# Shaping an antibody interface against a Bradyrhizobium DUF6894 protein

The target, a DUF6894 family protein from Bradyrhizobium: MTRYYFDLIGEVPARDFLGHECSSEMEAREHASFIAHRIGNEHPHFVKPGNQIAVREEGGDAFYQAPIALTSRSGHH

The starting antibody Fv: VH: EVQLVESGGGLVQPGGSLRLSCAASGFTVFSYIIHWVRQAPGKGLEWVASIQLAYGYIYYADSVKGRFTISADTSKNTAYLQMNSLRAEDTAVYYCARGDNSPDSYLTFHYWGQGTLVTVSS VL: DIQMTQSPSSLSASVGDRVTITCRASQSISNYLAWYQQKPGKAPKLLIYSASTLQSGVPSRFSGSRSGTDFTLTISSLQPEDFATYYCQQSGAPPGLWITFGQGTKVEIK

Modelled complex:
Amino acid sequence: MTRYYFDLIGEVPARDFLGHECSSEMEAREHASFIAHRIGNEHPHFVKPGNQIAVREEGGDAFYQAPIALTSRSGHH
Amino acid sequence: EVQLVESGGGLVQPGGSLRLSCAASGFTVFSYIIHWVRQAPGKGLEWVASIQLAYGYIYYADSVKGRFTISADTSKNTAYLQMNSLRAEDTAVYYCARGDNSPDSYLTFHYWGQGTLVTVSS
Amino acid sequence: DIQMTQSPSSLSASVGDRVTITCRASQSISNYLAWYQQKPGKAPKLLIYSASTLQSGVPSRFSGSRSGTDFTLTISSLQPEDFATYYCQQSGAPPGLWITFGQGTKVEIK
């Protein structure tokens, strides 16, 4: 298990200080997509090209970015 | 300029409920961890609850867990503390506070409101 | 739980004295310790964070240090405006959020 951090970068940034334990980089990328869709669905004005979730390990540089996006179905039920 | 203004304190009987507000200006409550800290008259400081809305992170002190609910509303730029099942030992001045967005100080309370008094008495 | 033991509970000192206040953590908290000053009727004010980093606008007579789990706030030359109660505060390390204050030290000017 490795702790990954999911920083919001862009016009209204937020730093993920607490992070999330993941068993792999794949799980971390899936979690980044989850956060990106939650923010996009709850705060649609964040759905813009420059707003992204940047994934890093503790003390490391970002190695993956997920754009803020709407979930393809959940906002229209 | 960063400001925090608490409101909603007052006198309430044991078992009652009260909702506190922390109106923020100079920053968005979405991006920062917002905390509630209380101080009983003549006593020390006690952390109560924290929220980082961007990630849905919510934490409570054991003494209030199950009775208090912290929340925030970005459209009003305000954090809230809903206090239910109040007890005499909840009597305190309640402060809201914010840290910095730095790895070394994000859980350090750089900014404080002036506090709102909650009195739980028969 | 991390417990913070702050000492002394109170002290009296004269203007110009060197004052030392200590907090001991019940386990390692790295440098995640802050010091606050609180005057009667006022909200606390941050003095020191990360154990030894002076907050902007705080006079240089205040300093913080760490030795293992022992943390010290020092006022090198006590001033009349330093009459206050002082608190340490720890925040622990991830993954949890656990915030604890020391019980406070009341500093009285003779």

The site centres on a target loop running from V12 to G19, bordered by strand residues F6 and L8 and helical residues I35, R38, I39 and F46. Numbering is sequential along each chain, with no antibody scheme applied. Every structure and outcome here is computed, and none comes from an experiment.

## CDR-H2 and its neighbours

What happens with heavy-chain S31Y, L53Q and Y55F together? Predicted binding is sharply reduced. Originally, heavy-chain S31 hydrogen-bonds to the backbone of target P13, L53 grazes target R38, and Y55 lies against target F6 and A14 through D16. The variant has no reliable pose, so the cause is unclear.

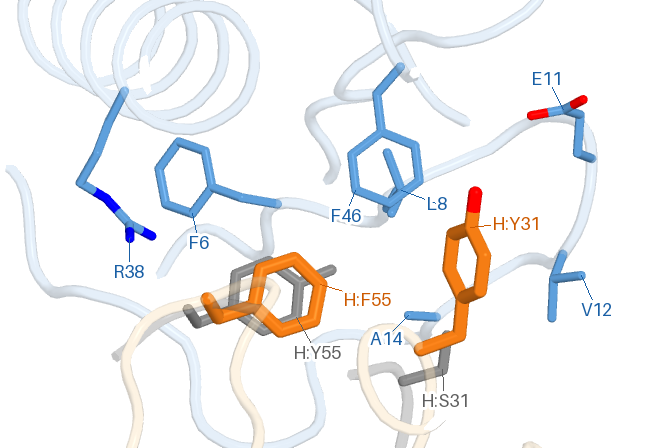
Heavy-chain Y55F and S31Y near target F6, L8 and A14, with old side chains gray, new ones orange and target residues blue. Dashes in these pictures mark polar contacts in a single prediction; a bond that most other predictions lack is treated as absent in the text.

How do heavy-chain Y55H, G56I and Y57I fare? They score far below the running best, with no dependable placement. Heavy-chain Y55 had hydrogen-bonded to the target backbone and Y57 to target D16, while G56 skimmed target R38. Replacing both tyrosines may remove too much support.

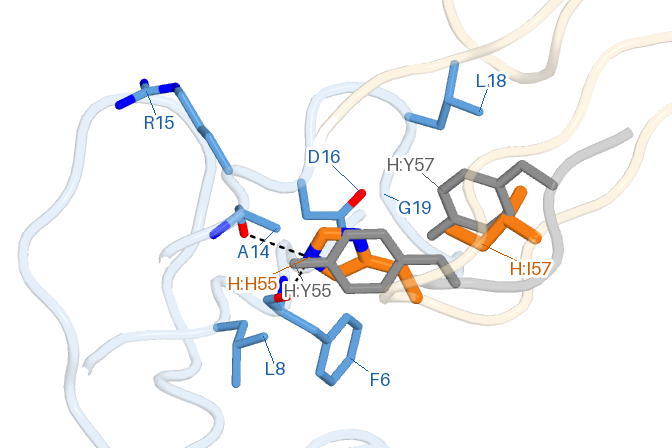
Heavy-chain Y55H and Y57I beside target F6, D16 and L18.

What about heavy-chain Y57W with N101Y? The pair is predicted to diminish binding. Tryptophan still touches target D16 and L18, but lacks the hydroxyl that bonded to D16. Heavy-chain 101 shifts from target F17 to P13 through R15, and the backbone bond from heavy-chain A54 to target R38 disappears.

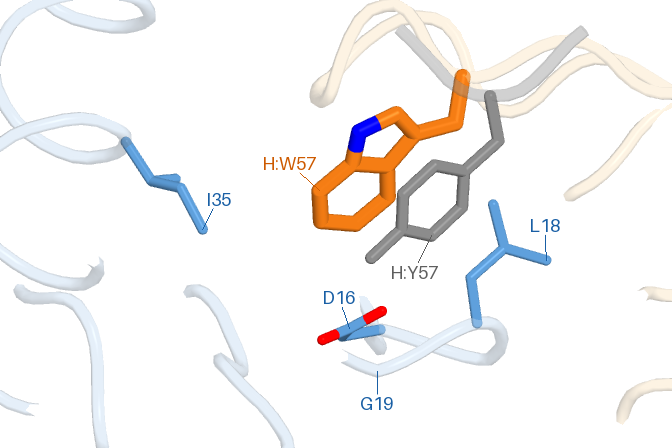
Heavy-chain Y57W beside target D16, L18 and G19.

How does the interface respond to heavy-chain Y55R and Y106N? This variant is predicted to bind much more weakly, and its pose is uncertain. The mutations put a charge near target F6 and remove a ring from target F17, both plausibly costly beside nonpolar surfaces.

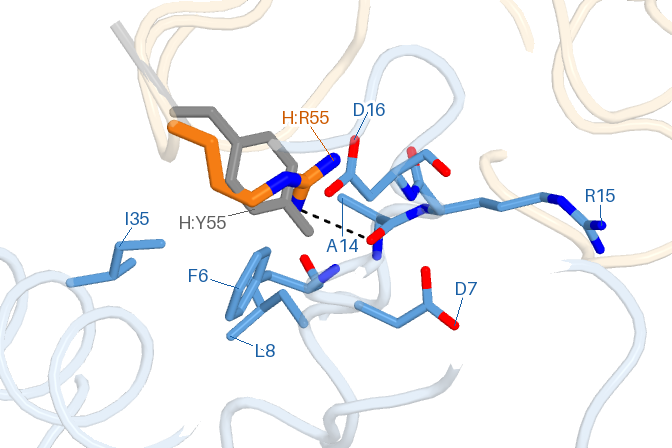
Heavy-chain Y55R among target F6, L8, A14 and D16.

What do heavy-chain S31A, Y55L and G56L do? Predicted binding is about unchanged, so the starting design stays. Alanine gives up the bond to target P13, and heavy-chain L55 retains only target D16. Heavy-chain L56, however, reaches target F34, I35 and R38, which may compensate.

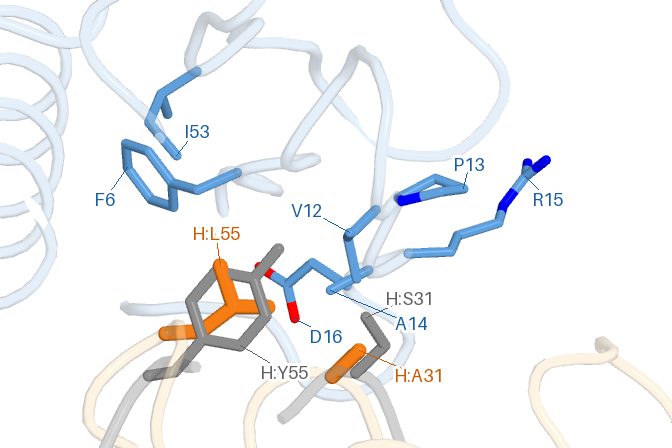
Heavy-chain Y55L and S31A near target F6, P13, A14 and D16.

## CDR-H1 and the surrounding loops

Where do heavy-chain F30D and A54Q, plus light-chain P94L, leave the design? It scores far lower, without a trustworthy pose. Heavy-chain F30 had rested against target L8, I39, H43 and F46, a largely nonpolar patch that probably suits aspartate poorly. Heavy-chain A54 had bonded to target R38, while light-chain P94 only brushed target F17.

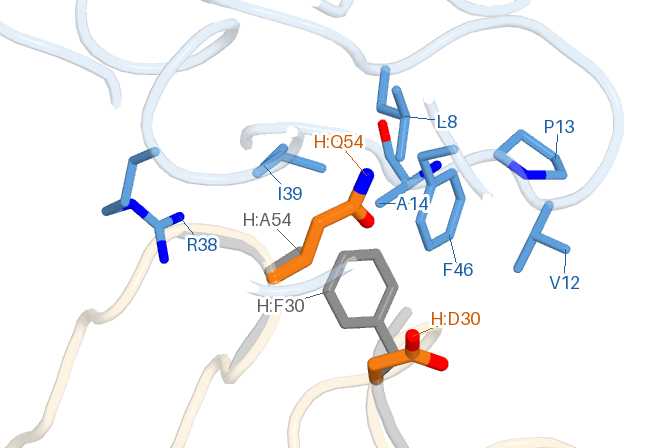
Heavy-chain F30D and A54Q, overlaid on the earlier design's pose, near target L8, R38, I39 and F46.

What comes of heavy-chain A54M with Y106F? The combination is predicted to be very harmful, and no clear pose emerges. Phenylalanine preserves the ring that met target F17, so a long methionine crowding the space near target R38 seems the likelier cause.

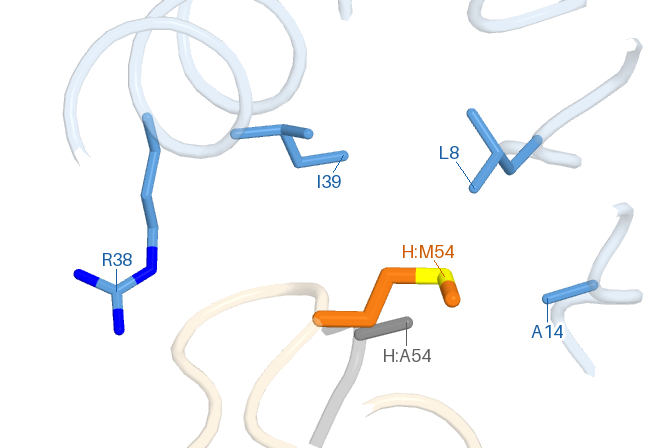
Heavy-chain A54M near target L8, A14, R38 and I39.

Does heavy-chain S31T alone matter? It is predicted to diminish binding. Threonine keeps the contact with target A14 but loses serine's bond to the target P13 backbone, perhaps because its methyl group reorients the hydroxyl. Heavy-chain F30 also loses touch with target L8.

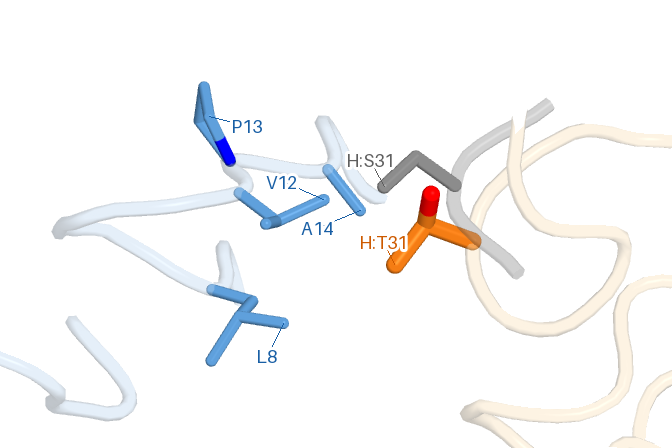
Heavy-chain S31T beside target V12, P13 and A14.

How about heavy-chain F30T and L53W with light-chain P94W? Predicted binding is greatly reduced, and the placement is unreliable. Threonine removes the ring beside target I39 and F46, while bulky tryptophans replace residues that scarcely reached target R38 and F17. Either change could be responsible.

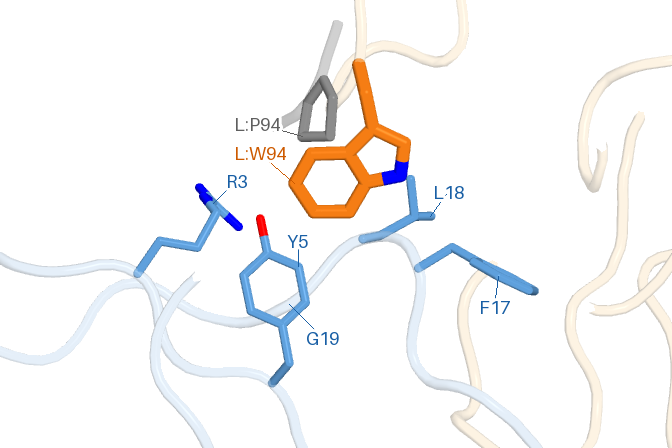
Light-chain P94W, overlaid on the earlier design's pose, near target R3, Y5 and F17.

What follows from heavy-chain F30Y, N101P and Y106M? They score far below the running best, leaving no firm pose to interpret. They add a hydroxyl near target I39 and F46 and replace heavy-chain residues that touched target F17. Proline may also distort CDR-H3.

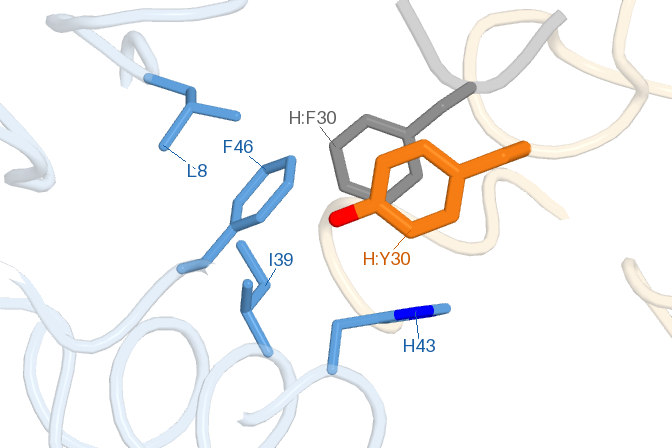
Heavy-chain F30Y beside target L8, I39, H43 and F46.

And heavy-chain S31T paired with Y106F? This is predicted to bind more weakly, as S31T alone is. The bond to target P13 goes again, as does the bond from heavy-chain Q52 to target R15. Heavy-chain F106 touches target F17 and L18, and its surviving pose adds to the suspicion of A54M earlier.

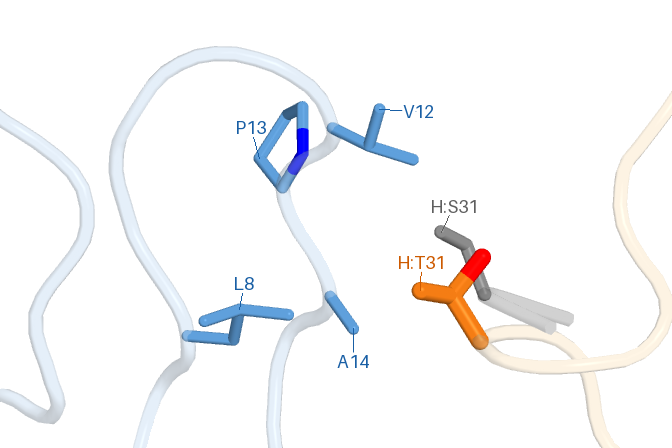
Heavy-chain S31T near target L8, P13 and A14.

## Between the target's loop and helix

What does heavy-chain Y55F do by itself? It is predicted to boost binding and becomes the running best. The hydrogen bonds to the target backbone vanish, but the ring keeps target F6, A14, R15 and D16 and adds packing against L8. Burying a hydroxyl here may cost more than its bonds repay. The first round's result therefore seems to involve heavy-chain S31Y or L53Q.

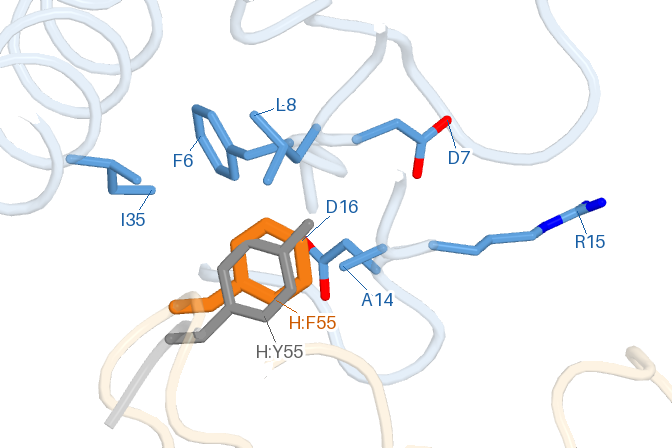
Heavy-chain Y55F among target F6, L8, A14, R15 and D16.

What is the effect of adding heavy-chain G56N and Y57K? They are predicted to be harmless, with no clear gain, and are not kept. Asparagine hydrogen-bonds to target R38, which glycine barely reached. Lysine trades tyrosine's hydrogen bond to target D16 for a salt bridge and still touches target L18. Exposed polar contacts may gain little over contacts with water.

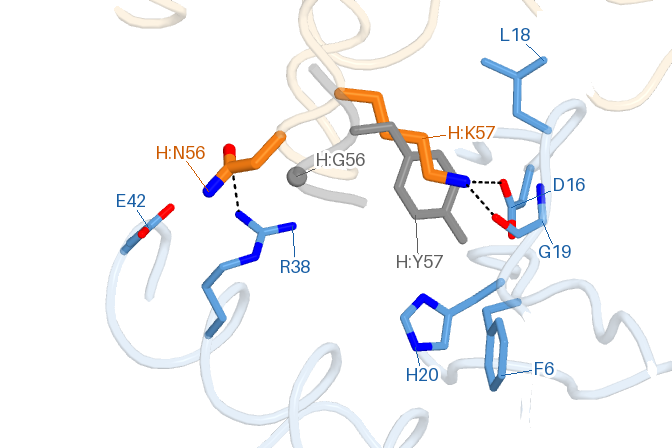
Heavy-chain Y57K and G56N near target D16, L18 and R38.

How do heavy-chain S31T, L53P and A54V perform together? Predicted binding is improved, and all three carry forward. Heavy-chain 53, previously out of contact, now bonds through its backbone to target R38. Valine does likewise and also meets target L8, where alanine only grazed the site. Threonine again loses the target P13 bond, so the gain probably comes from the CDR-H2 pair, with proline perhaps steadying the loop.

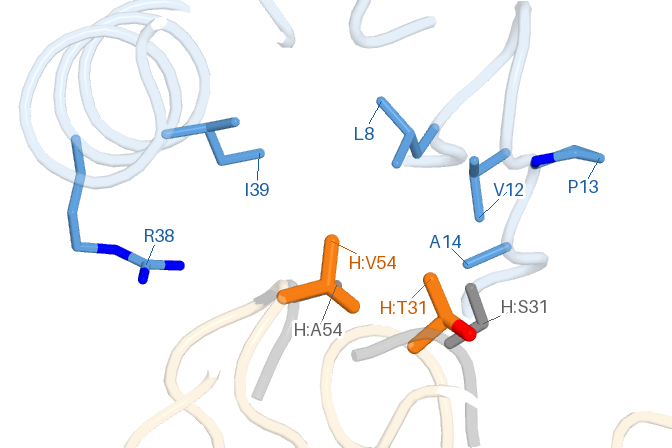
Heavy-chain A54V and S31T near target L8, A14, R38 and I39.

## Around target F17 and L18

What changes with heavy-chain N101I and Y106R? The variant scores below the running best. Isoleucine loses asparagine's faint contact with target F17, and arginine keeps F17 but drops target L18. Heavy-chain P103 also leaves target F17, suggesting poorer coverage of this nonpolar stretch.

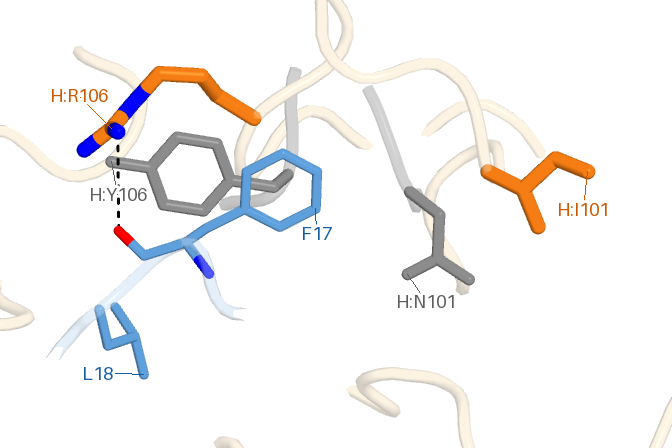
Heavy-chain Y106R and N101I beside target F17 and L18.

What about heavy-chain Q52Y with light-chain I99L? The pair is predicted to be helpful and joins the running best. Glutamine had only skimmed target R15 and L18, whereas tyrosine bonds to the R15 backbone and lies against target F17. Light-chain 99 makes no lasting contact before or after, so tyrosine is the likelier contributor, though it is never tested alone.

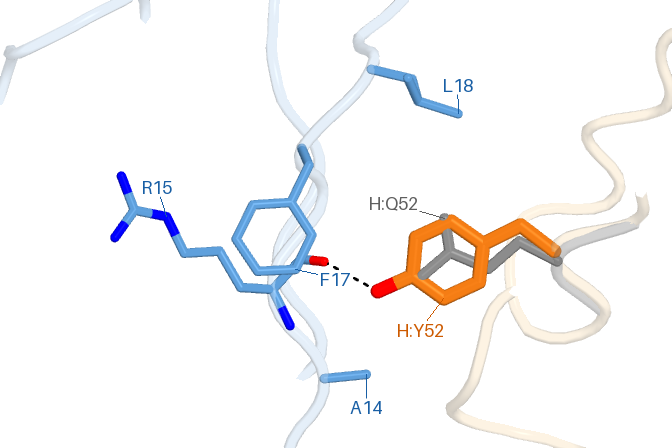
Heavy-chain Q52Y beside target R15, F17 and L18.

Does light-chain W98Q make a difference? Predicted binding is essentially unchanged, and the mutation is not kept. Neither side chain holds a steady contact with the target, which probably explains the tolerance.

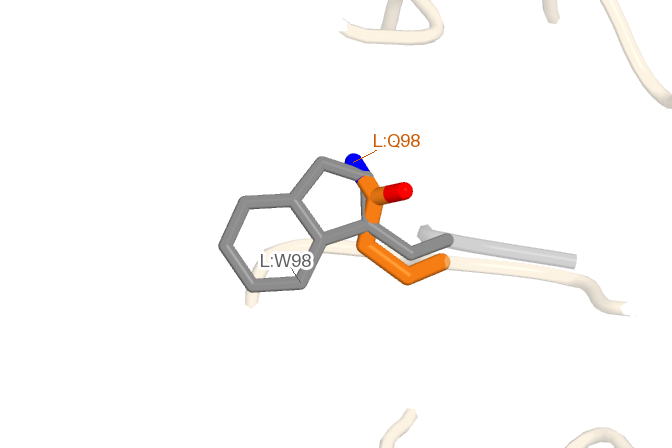
Light-chain W98Q, with no target residue close enough to draw.

How do heavy-chain Y57R, N101Y and Y106E compare with the running best? They are predicted to bind more weakly. Arginine forms a salt bridge with target D16 but gives up tyrosine's packing against target L18 and G19. Heavy-chain 101 and 106 now only brush target F17, and the added charge pair apparently cannot offset these losses.

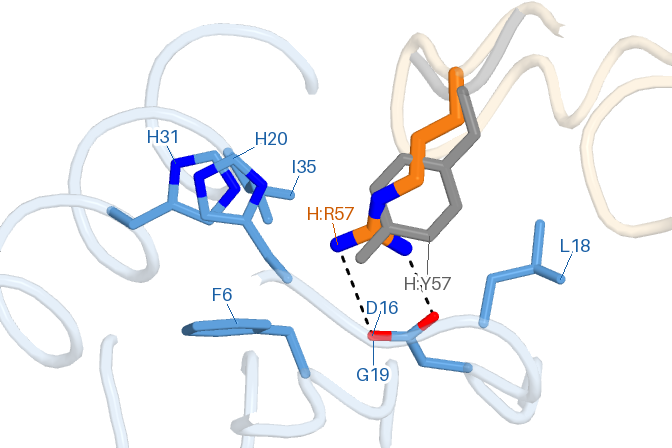
Heavy-chain Y57R near target D16, L18 and G19.

## The whole interface

The best design carries heavy-chain S31T, Q52Y, L53P, A54V and Y55F, plus light-chain I99L. It is predicted to bind far more tightly than the start, with a confidently modelled interface.

Its sequence: VH: EVQLVESGGGLVQPGGSLRLSCAASGFTVFTYIIHWVRQAPGKGLEWVASIYPVFGYIYYADSVKGRFTISADTSKNTAYLQMNSLRAEDTAVYYCARGDNSPDSYLTFHYWGQGTLVTVSS VL: DIQMTQSPSSLSASVGDRVTITCRASQSISNYLAWYQQKPGKAPKLLIYSASTLQSGVPSRFSGSRSGTDFTLTISSLQPEDFATYYCQQSGAPPGLWLTFGQGTKVEIK

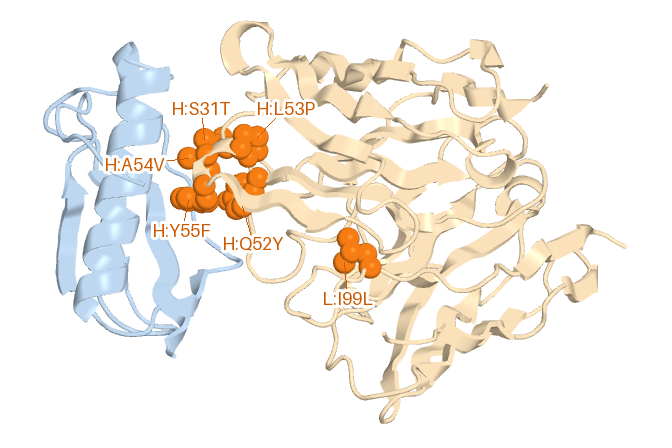
The final complex, with the target pale blue, the binder pale orange and side chains that differ from the start as orange spheres.

The predictions favor an interface carried mainly by CDR-H2. Heavy-chain 55 does best as phenylalanine against target F6 and A14 through D16, the only gain traced to a single mutation. Proline and valine at heavy-chain 53 and 54 present their backbone to target R38, with valine's compact side chain meeting target L8. Tyrosines at heavy-chain 52 and 57 combine hydrogen bonds to target R15 and D16 with packing against target F17 and L18.

On the flanks, the predictions favor keeping heavy-chain F30 against target I39, H43 and F46, and heavy-chain N101 and Y106 against target F17. Heavy-chain 31 appears to suit a small residue, though threonine alone scores below serine. They disfavor charges at heavy-chain 30, 55 and 106 and long side chains at 54, although these appear only in combinations. Variants that add a salt bridge to target D16 show no predicted gain.